# Shaping a minibinder for MC120L

The target is MC120L, a Molluscipoxvirus protein, and the sequence used here may be just one domain of it. Its binding site joins an exposed strand edge to a largely hydrophobic helical face and nearby loops.

Target sequence: MFVADNTLLLLPRGTPWPSGLTAGGRVLTPFNARAYVHVAHTDEPFDVDERVPAVCMVNPTYEQLLRTCVFLRRRRWGGELRLLLERRRDAQPFCG

Starting binder, 79 residues: QKDHRLEDIEKGKGRKYIKIIIIASDKDLLLEFVRSLIQEFSKKNPDFSFKAFEEFEYEDSDGGSDNPLYVVKLYLVER

Predicted starting complex, target first:
Amino acid sequence: MFVADNTLLLLPRGTPWPSGLTAGGRVLTPFNARAYVHVAHTDEPFDVDERVPAVCMVNPTYEQLLRTCVFLRRRRWGGELRLLLERRRDAQPFCG
Amino acid sequence: QKDHRLEDIEKGKGRKYIKIIIIASDKDLLLEFVRSLIQEFSKKNPDFSFKAFEEFEYEDSDGGSDNPLYVVKLYLVER
Repeated sequence: MFVADNTLLLLPRGTPWPSGLTAGGRVLTPFNARAYVHVAHTDEPFDVDERVPAVCMVNPTYEQLLRTCVFLRRRRWGGELRLLLERRRDAQPFCG
Repeated sequence: QKDHRLEDIEKGKGRKYIKIIIIASDKDLLLEFVRSLIQEFSKKNPDFSFKAFEEFEYEDSDGGSDNPLYVVKLYLVER
């Protein structure tokens, strides 16, 4: 999945790094991600402004999604909210 | 379904919506999440409704994955 540079990536706690994320033409890893995207945990406080084009939540709960939607609307943030859903047993995509 | 009101919302007439793009490599996971989201979210939040376009897309990932991705687009609309 492609994400724009300066995307805010919201990760669940205690899970492996999501597979198949790409920014700037590179596969994102925990080692290189902060050069391209902002990284936070879903339940941590965060802020967004016009420089953040998208927020990407990985495996959110419905409550986390609702809170984030309300927050983003109250901020009048006009970016794109993306959700990436993965099964926890296999975090890597299949090669075809 | 063609719905001209959804098309107007997508074109940004008024800022009464949040566009949500849901992506998964597992189609059943995606559909289960979307169905549960609409059902549970609407019960807790009567001031909002979902307008949905269900799309099944296959995309190659430039991140070294050839797995197809399924995509659903939802519009969270405030009453």

The binder's first strand pairs with the target strand at Leu81 and Leu83, while its second helix lies across the target's Tyr62, Leu65 and Leu66. Each round makes swaps in the best binder so far, called the reference. All structures and outcomes here are computed predictions, untested by experiment.

## Round 1

Problem: True or false: L29F + D66Y weakens predicted binding.

Solution: False; it barely shifts, and the start remains the reference. In the binder's helix, Leu29 lies against the target's Leu85, Glu86 and Arg87. Phenylalanine keeps Leu85 but trades the others for Ala91, and binder Ala24 loses Leu85. The larger ring seems to redistribute packing without improving it. Binder position 66 stays off the target.

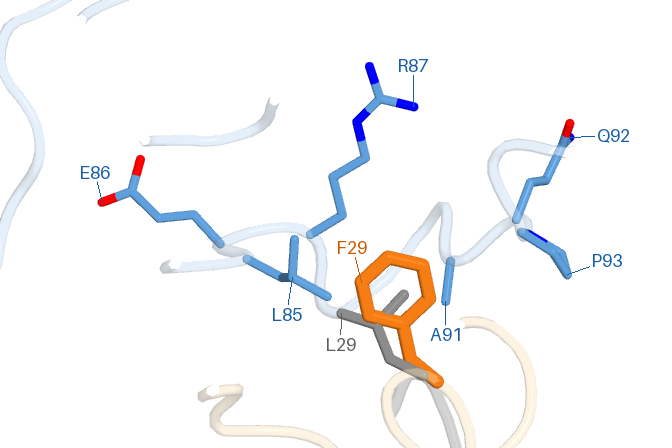
L29F near target Leu85, Glu86, Arg87 and Ala91, with the old side chain gray, the new one orange and target residues blue. The close-ups each come from a single predicted structure, whose polar contacts are dashed; the text follows the consensus of the predictions, so the two can differ.

## Round 2

Problem: Does F48W + L76Y improve the fit to the target?

Solution: No, predicted binding is about the same, so neither swap stays. In the binder's second strand, tryptophan reaches target Arg73, which Phe48 does not. In the third, tyrosine gives up Leu76's contact with target Cys69. Binder Lys44 gains target Leu66, while binder Lys19 loses its backbone hydrogen bond to Leu81. Gains and losses may cancel.

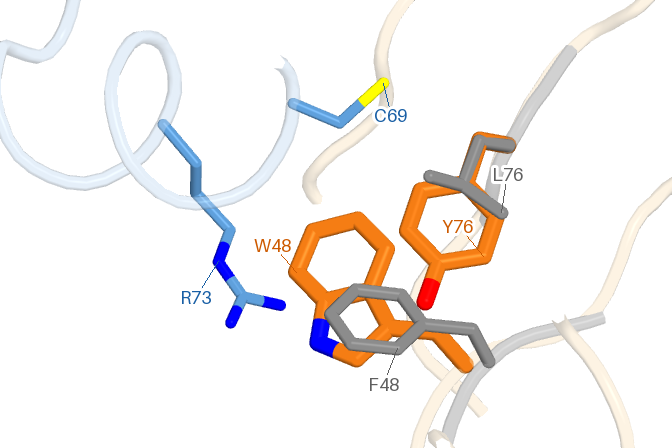
F48W + L76Y, with target Cys69 and Arg73.

## Round 3

Problem: What is the call on I21K + F33L + D62N: keep, cut or indifferent?

Solution: Cut; modelled binding worsens. Lysine at binder position 21 preserves the strand pairing but brings a positive charge near target Arg82. In the helix, replacing Phe33 with the smaller leucine loses target Leu83, though it gains Phe94. The binder's loop residue 62 leaves target Phe2, and the binder settles differently. Repulsion and thinner packing are plausible causes, but cannot be separated.

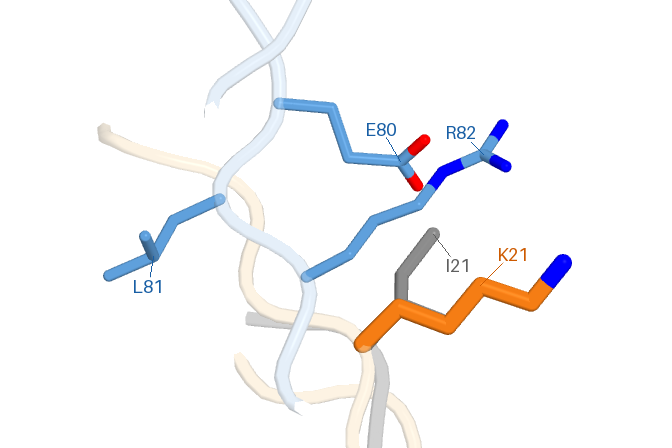
I21K, with target Glu80, Leu81 and Arg82.

## Round 4

Problem: Is the binder improved by K44R + F48Y?

Solution: Apparently not; predicted binding holds level, and the reference stands. Neither original residue has a lasting hold on the target. Arg44, in the binder's helix, now reaches target Tyr62, while Tyr48 only grazes target Val70. These contacts may be too peripheral to matter.

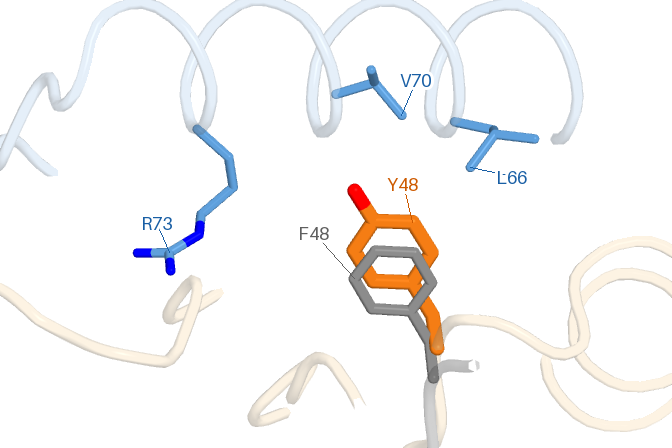
F48Y, with target Leu66, Val70 and Arg73.

## Round 5

Problem: Which way does predicted affinity move with I22W + S36V?

Solution: Sharply downward, and both swaps are dropped. In the reference, binder Ile22 nestles against target Leu83 and Leu85, and binder Ser36 meets target Tyr62. The variant has no reliable placement, so its contacts cannot be read. Tryptophan may overfill the space beside the paired strands, or valine, branched and a poor helix former, may crowd Tyr62.

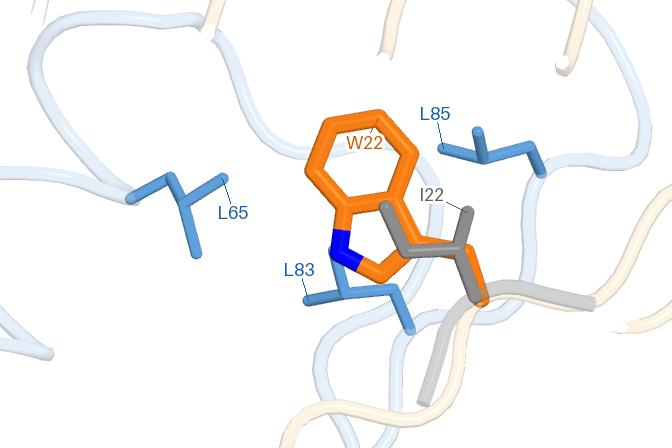
I22W, with target Leu65, Leu83 and Leu85.

## Round 6

Problem: True or false: K19E + N67D + L69V weakens predicted binding.

Solution: False; it hardly changes, and the swaps are set aside. Binder Lys19 forms a backbone hydrogen bond with target Leu81, which glutamate only brushes. In the third strand, shortening Leu69 to valine loses target Met1, and position 67 makes no contact either way. The lost contacts appear dispensable here.

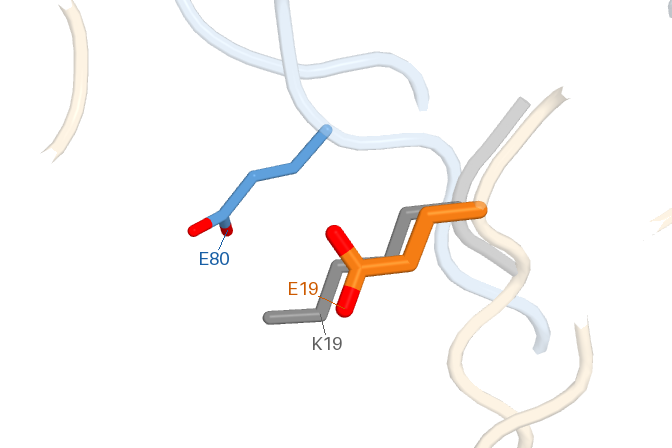
K19E, with target Glu80.

## Round 7

Problem: Does F48L + N67V make the surfaces more complementary?

Solution: No, computed binding is essentially unchanged, as is the reference. Binder Leu48 skims target Val70 and Arg73, binder Val67 stays clear, and binder Glu78 adds packing against Arg73. Large, polar and aliphatic replacements at position 48 have all passed with little effect, suggesting a tolerant spot.

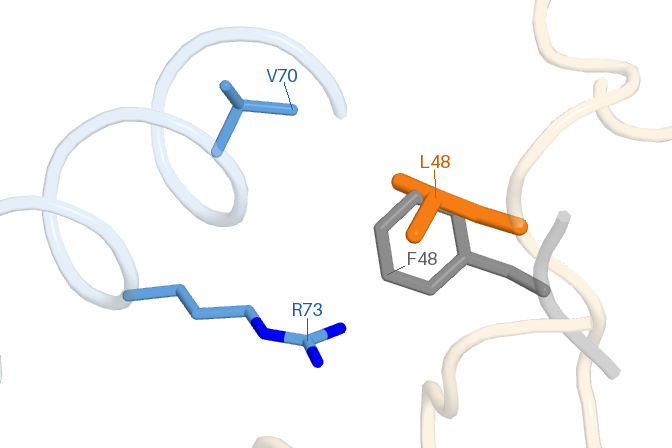
F48L, with target Val70 and Arg73.

## Round 8

Problem: Keep, cut or indifferent: what about K16T + D66G?

Solution: Keep; predicted binding improves, and this becomes the reference. Thr16, in the loop before the binder's first strand, only grazes target Arg73, and Gly66 touches nothing on the target. The gains are next door: binder Tyr17 settles against target Val70 and Arg73, and binder Ile18 reaches Leu72. The binder's Lys19 backbone bond and its Glu78 salt bridge to Arg73 disappear.

Removing a positive charge near Arg73 may let the strand's beginning lie closer, though the glycine could also contribute.

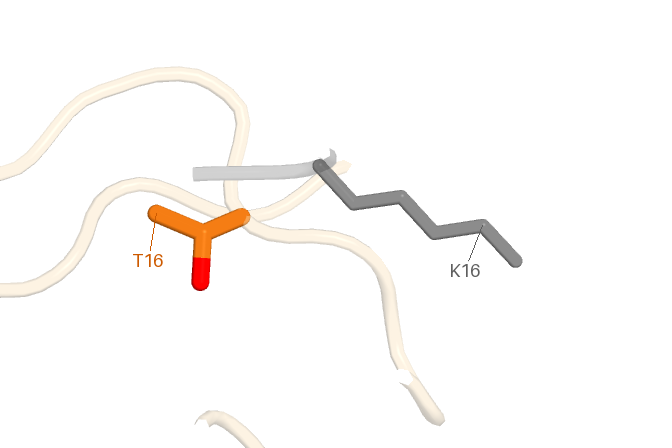
K16T, with no target residue near enough to draw.

## Round 9

Problem: Does L37R + E40L make a better binder?

Solution: It appears not; predicted binding falls, and the pair is discarded. In the binder's helix, Leu37 rests on target Tyr62 and Leu65. Arginine loses Leu65 and merely skims Pro60, Thr61 and Tyr62, while binder position 40 meets Tyr62 before and after. The binder shifts, losing Tyr17's contact with target Val70 but gaining a salt bridge from Lys19 to target Glu80. A charge probably suits this greasy patch poorly.

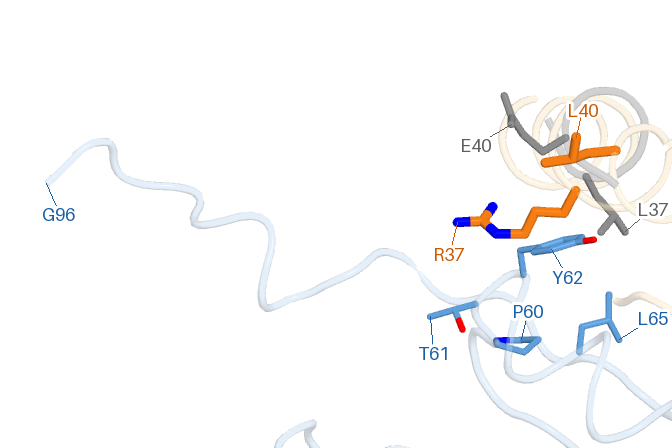
L37R + E40L, with target Pro60, Thr61, Tyr62 and Leu65.

## Round 10

Problem: Where does Y17L + D26N take the predicted affinity?

Solution: Downward, so the reference is retained. Leucine at binder position 17 keeps target Arg73 but loses Val70. In the loop after that strand, neutral asparagine cannot maintain Asp26's salt bridge to target Arg87 and makes only glancing contact. Either loss could explain the decline.

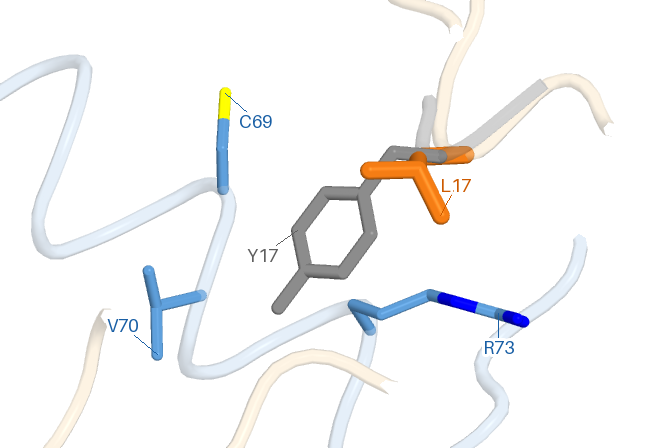
Y17L, with target Cys69, Val70 and Arg73.

## Round 11

Problem: True or false: Q1S + S36G + A52V weakens predicted binding.

Solution: False; it strengthens, and all three swaps enter the reference. Binder positions 1 and 52 stay away from the target. Gly36 has less contact with target Tyr62 than serine does, but the backbone of binder Phe33 and Leu37 now hydrogen-bonds to that tyrosine. Binder Ile20 loses target Leu83.

Glycine usually destabilizes a helix, yet here it may make room for Tyr62 to approach the backbone. That would fit round 5, although neither round isolates position 36.

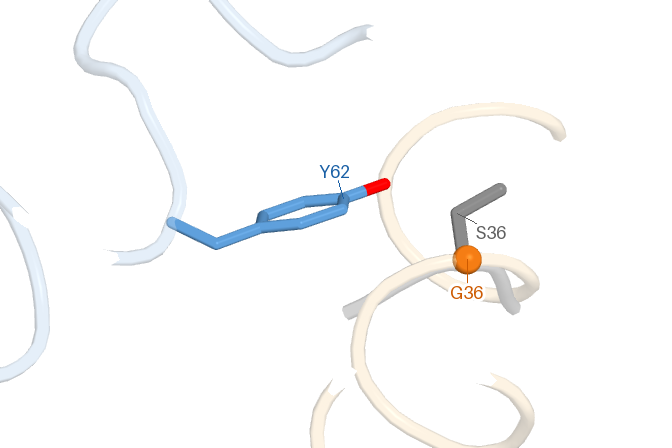
S36G, with target Tyr62.

## Round 12

Problem: Does I20T + V72F improve complementarity at the interface?

Solution: No, modelled binding worsens, and both are rejected. From the first strand, binder Ile20 reaches the target helix at Leu65 and Cys69. The smaller, polar threonine meets the target strand at Leu81 and Leu83 instead, and binder Tyr17 loses Val70 and Arg73. Binder Phe72 makes no target contact, but its bulk could disturb the binder's own fold.

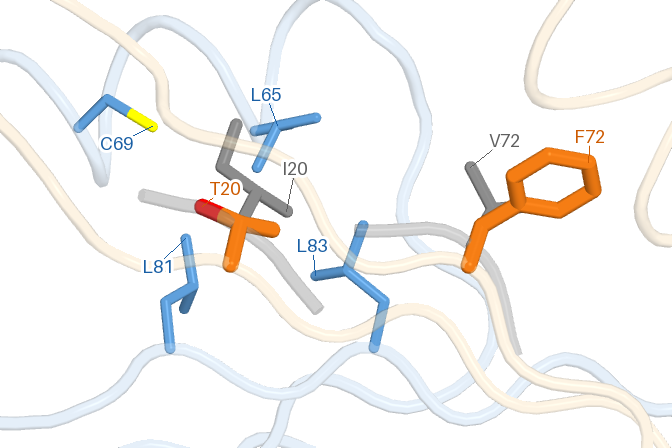
I20T + V72F, with target Leu65, Cys69, Leu81 and Leu83.

## Round 13

Problem: Is I18F + I20T a keep, a cut or a matter of indifference?

Solution: Cut; predicted binding is far worse. Binder Ile18 fits among target Cys69, Leu72 and Leu81. Phenylalanine keeps the first two but leaves Leu81 for Arg73 and Trp77. Binder Thr20 again abandons the target helix, and Tyr17 loses target Val70. The ring may be too bulky for the gap between the target's helix and strand, at least alongside threonine.

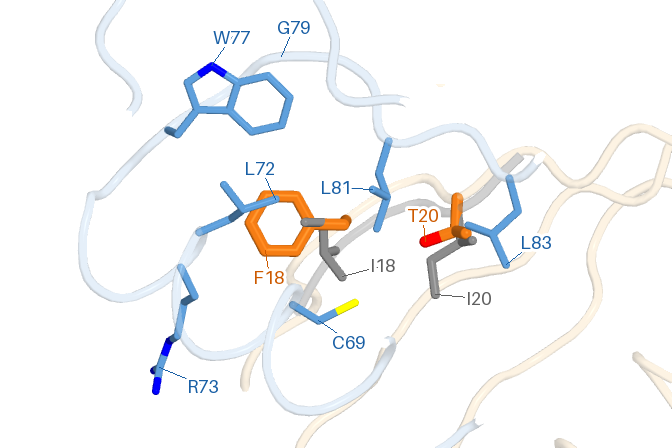
I18F + I20T, with target Cys69, Leu72, Arg73, Trp77 and Leu81.

## Round 14

Problem: Is the binder improved by I20L + L30V + D62E?

Solution: It appears not; computed binding drops steeply, and the reference stays. Binder Leu20 keeps target Leu65 but exchanges Cys69 for Leu81, and binder Ile18 loses Leu72. Binder Glu62 lacks aspartate's contact with target Phe2. Helix position 30 only brushes target Leu85 either way, though valine might weaken the binder's fold. These modest contact changes do not explain so large a drop.

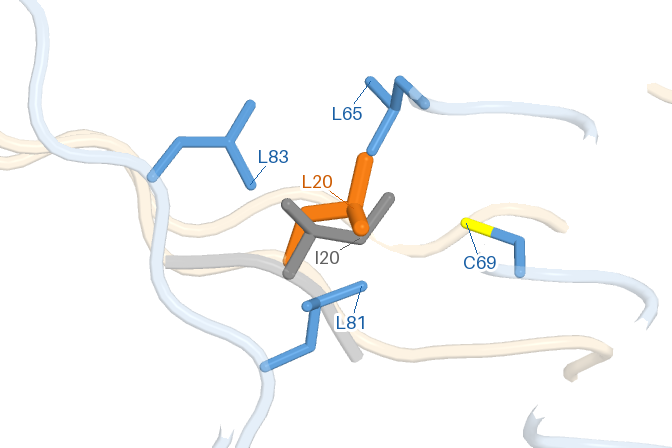
I20L, with target Leu65, Cys69, Leu81 and Leu83.

## Round 15

Problem: In which direction does S42T + N45A move the expected affinity?

Solution: Downward, so neither is carried forward. Binder position 42, in the helix, remains off the target, and loop position 45 meets target Leu66 as either residue. Farther away, binder Tyr17 loses Val70 and Arg73, while binder Lys19 gains bonds to Glu80 and Leu81. The local contacts offer no explanation; a change around the helix's end is one possibility.

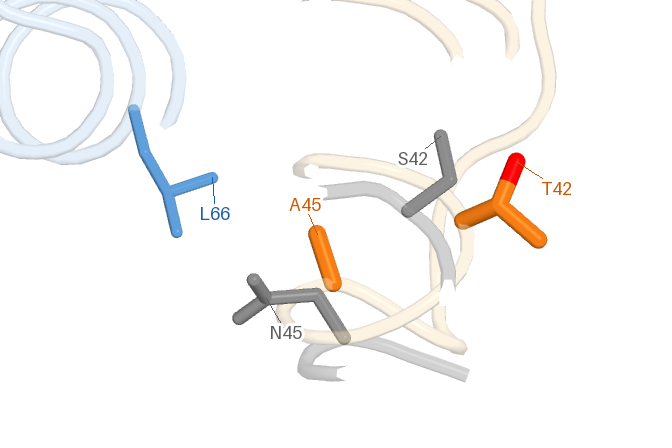
S42T + N45A, with target Leu66.

## Round 16

Problem: True or false: I20T + F48R weakens predicted binding.

Solution: False; it stays about level, and the reference holds. Binder Thr20 leaves target Leu65 and Cys69 but now hydrogen-bonds to the backbone of Leu81, perhaps compensating. Binder Arg48 loses the contact Phe48 has by now with target Leu66, and binder Tyr17 loses Val70 and Arg73.

Threonine at 20 can therefore be tolerated, which shifts suspicion toward its partners in rounds 12 and 13. Tyr17's contacts also appear not to be essential.

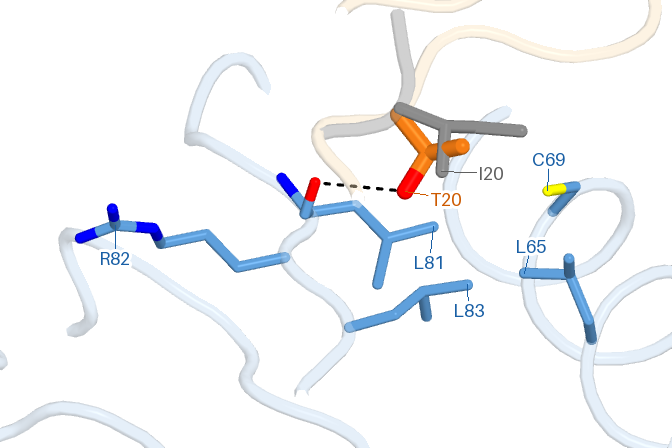
I20T, with target Leu65, Cys69, Leu81, Arg82 and Leu83.

## What the target asks of a binder

The best design is the round 11 reference, carrying Q1S + K16T + S36G + A52V + D66G. It is predicted to bind far better than the start, with a confidently modelled interface.

Final sequence: SKDHRLEDIEKGKGRTYIKIIIIASDKDLLLEFVRGLIQEFSKKNPDFSFKVFEEFEYEDSDGGSGNPLYVVKLYLVER

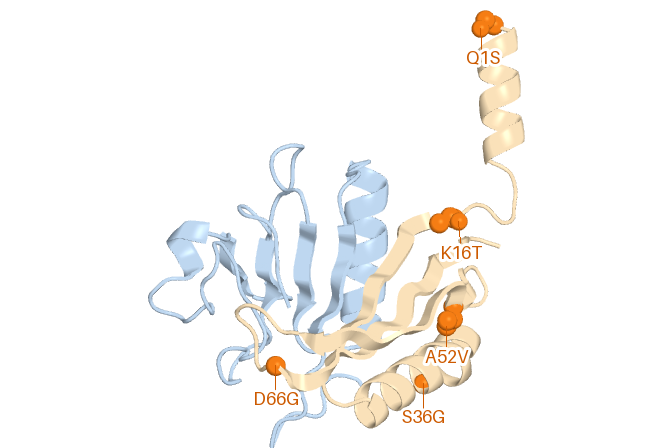
The whole final complex, with the target pale blue, the binder pale orange and side chains that differ from the start as orange spheres.

The predictions favor a binder strand whose Ile21 and Ile23 pair through their backbone with target Leu81, Leu83 and Leu85. Medium-sized, branched hydrophobic side chains suit this strand: Ile18 and Ile20 face the target helix around Cys69, and Ile22 covers Leu83 and Leu85. At its two ends, they favor keeping Tyr17 beside target Arg73 and an acidic residue at 26 for target Arg87.

On the binder's helix, they favor hydrophobic Leu29, Phe33, Leu37 and Phe41 over target Leu85, Tyr62, Leu65 and Leu66, with glycine at 36 leaving room for Tyr62. An uncharged residue at binder position 16 also looks helpful, while position 48 accepts varied side chains without a predicted gain.

The predictions argue against large rings at binder positions 18 and 22, positive charge at 21 and 37, and valine at 36. Even the mild set I20L + L30V + D62E fares poorly. Since swaps always come in groups, each single-position preference remains an inference.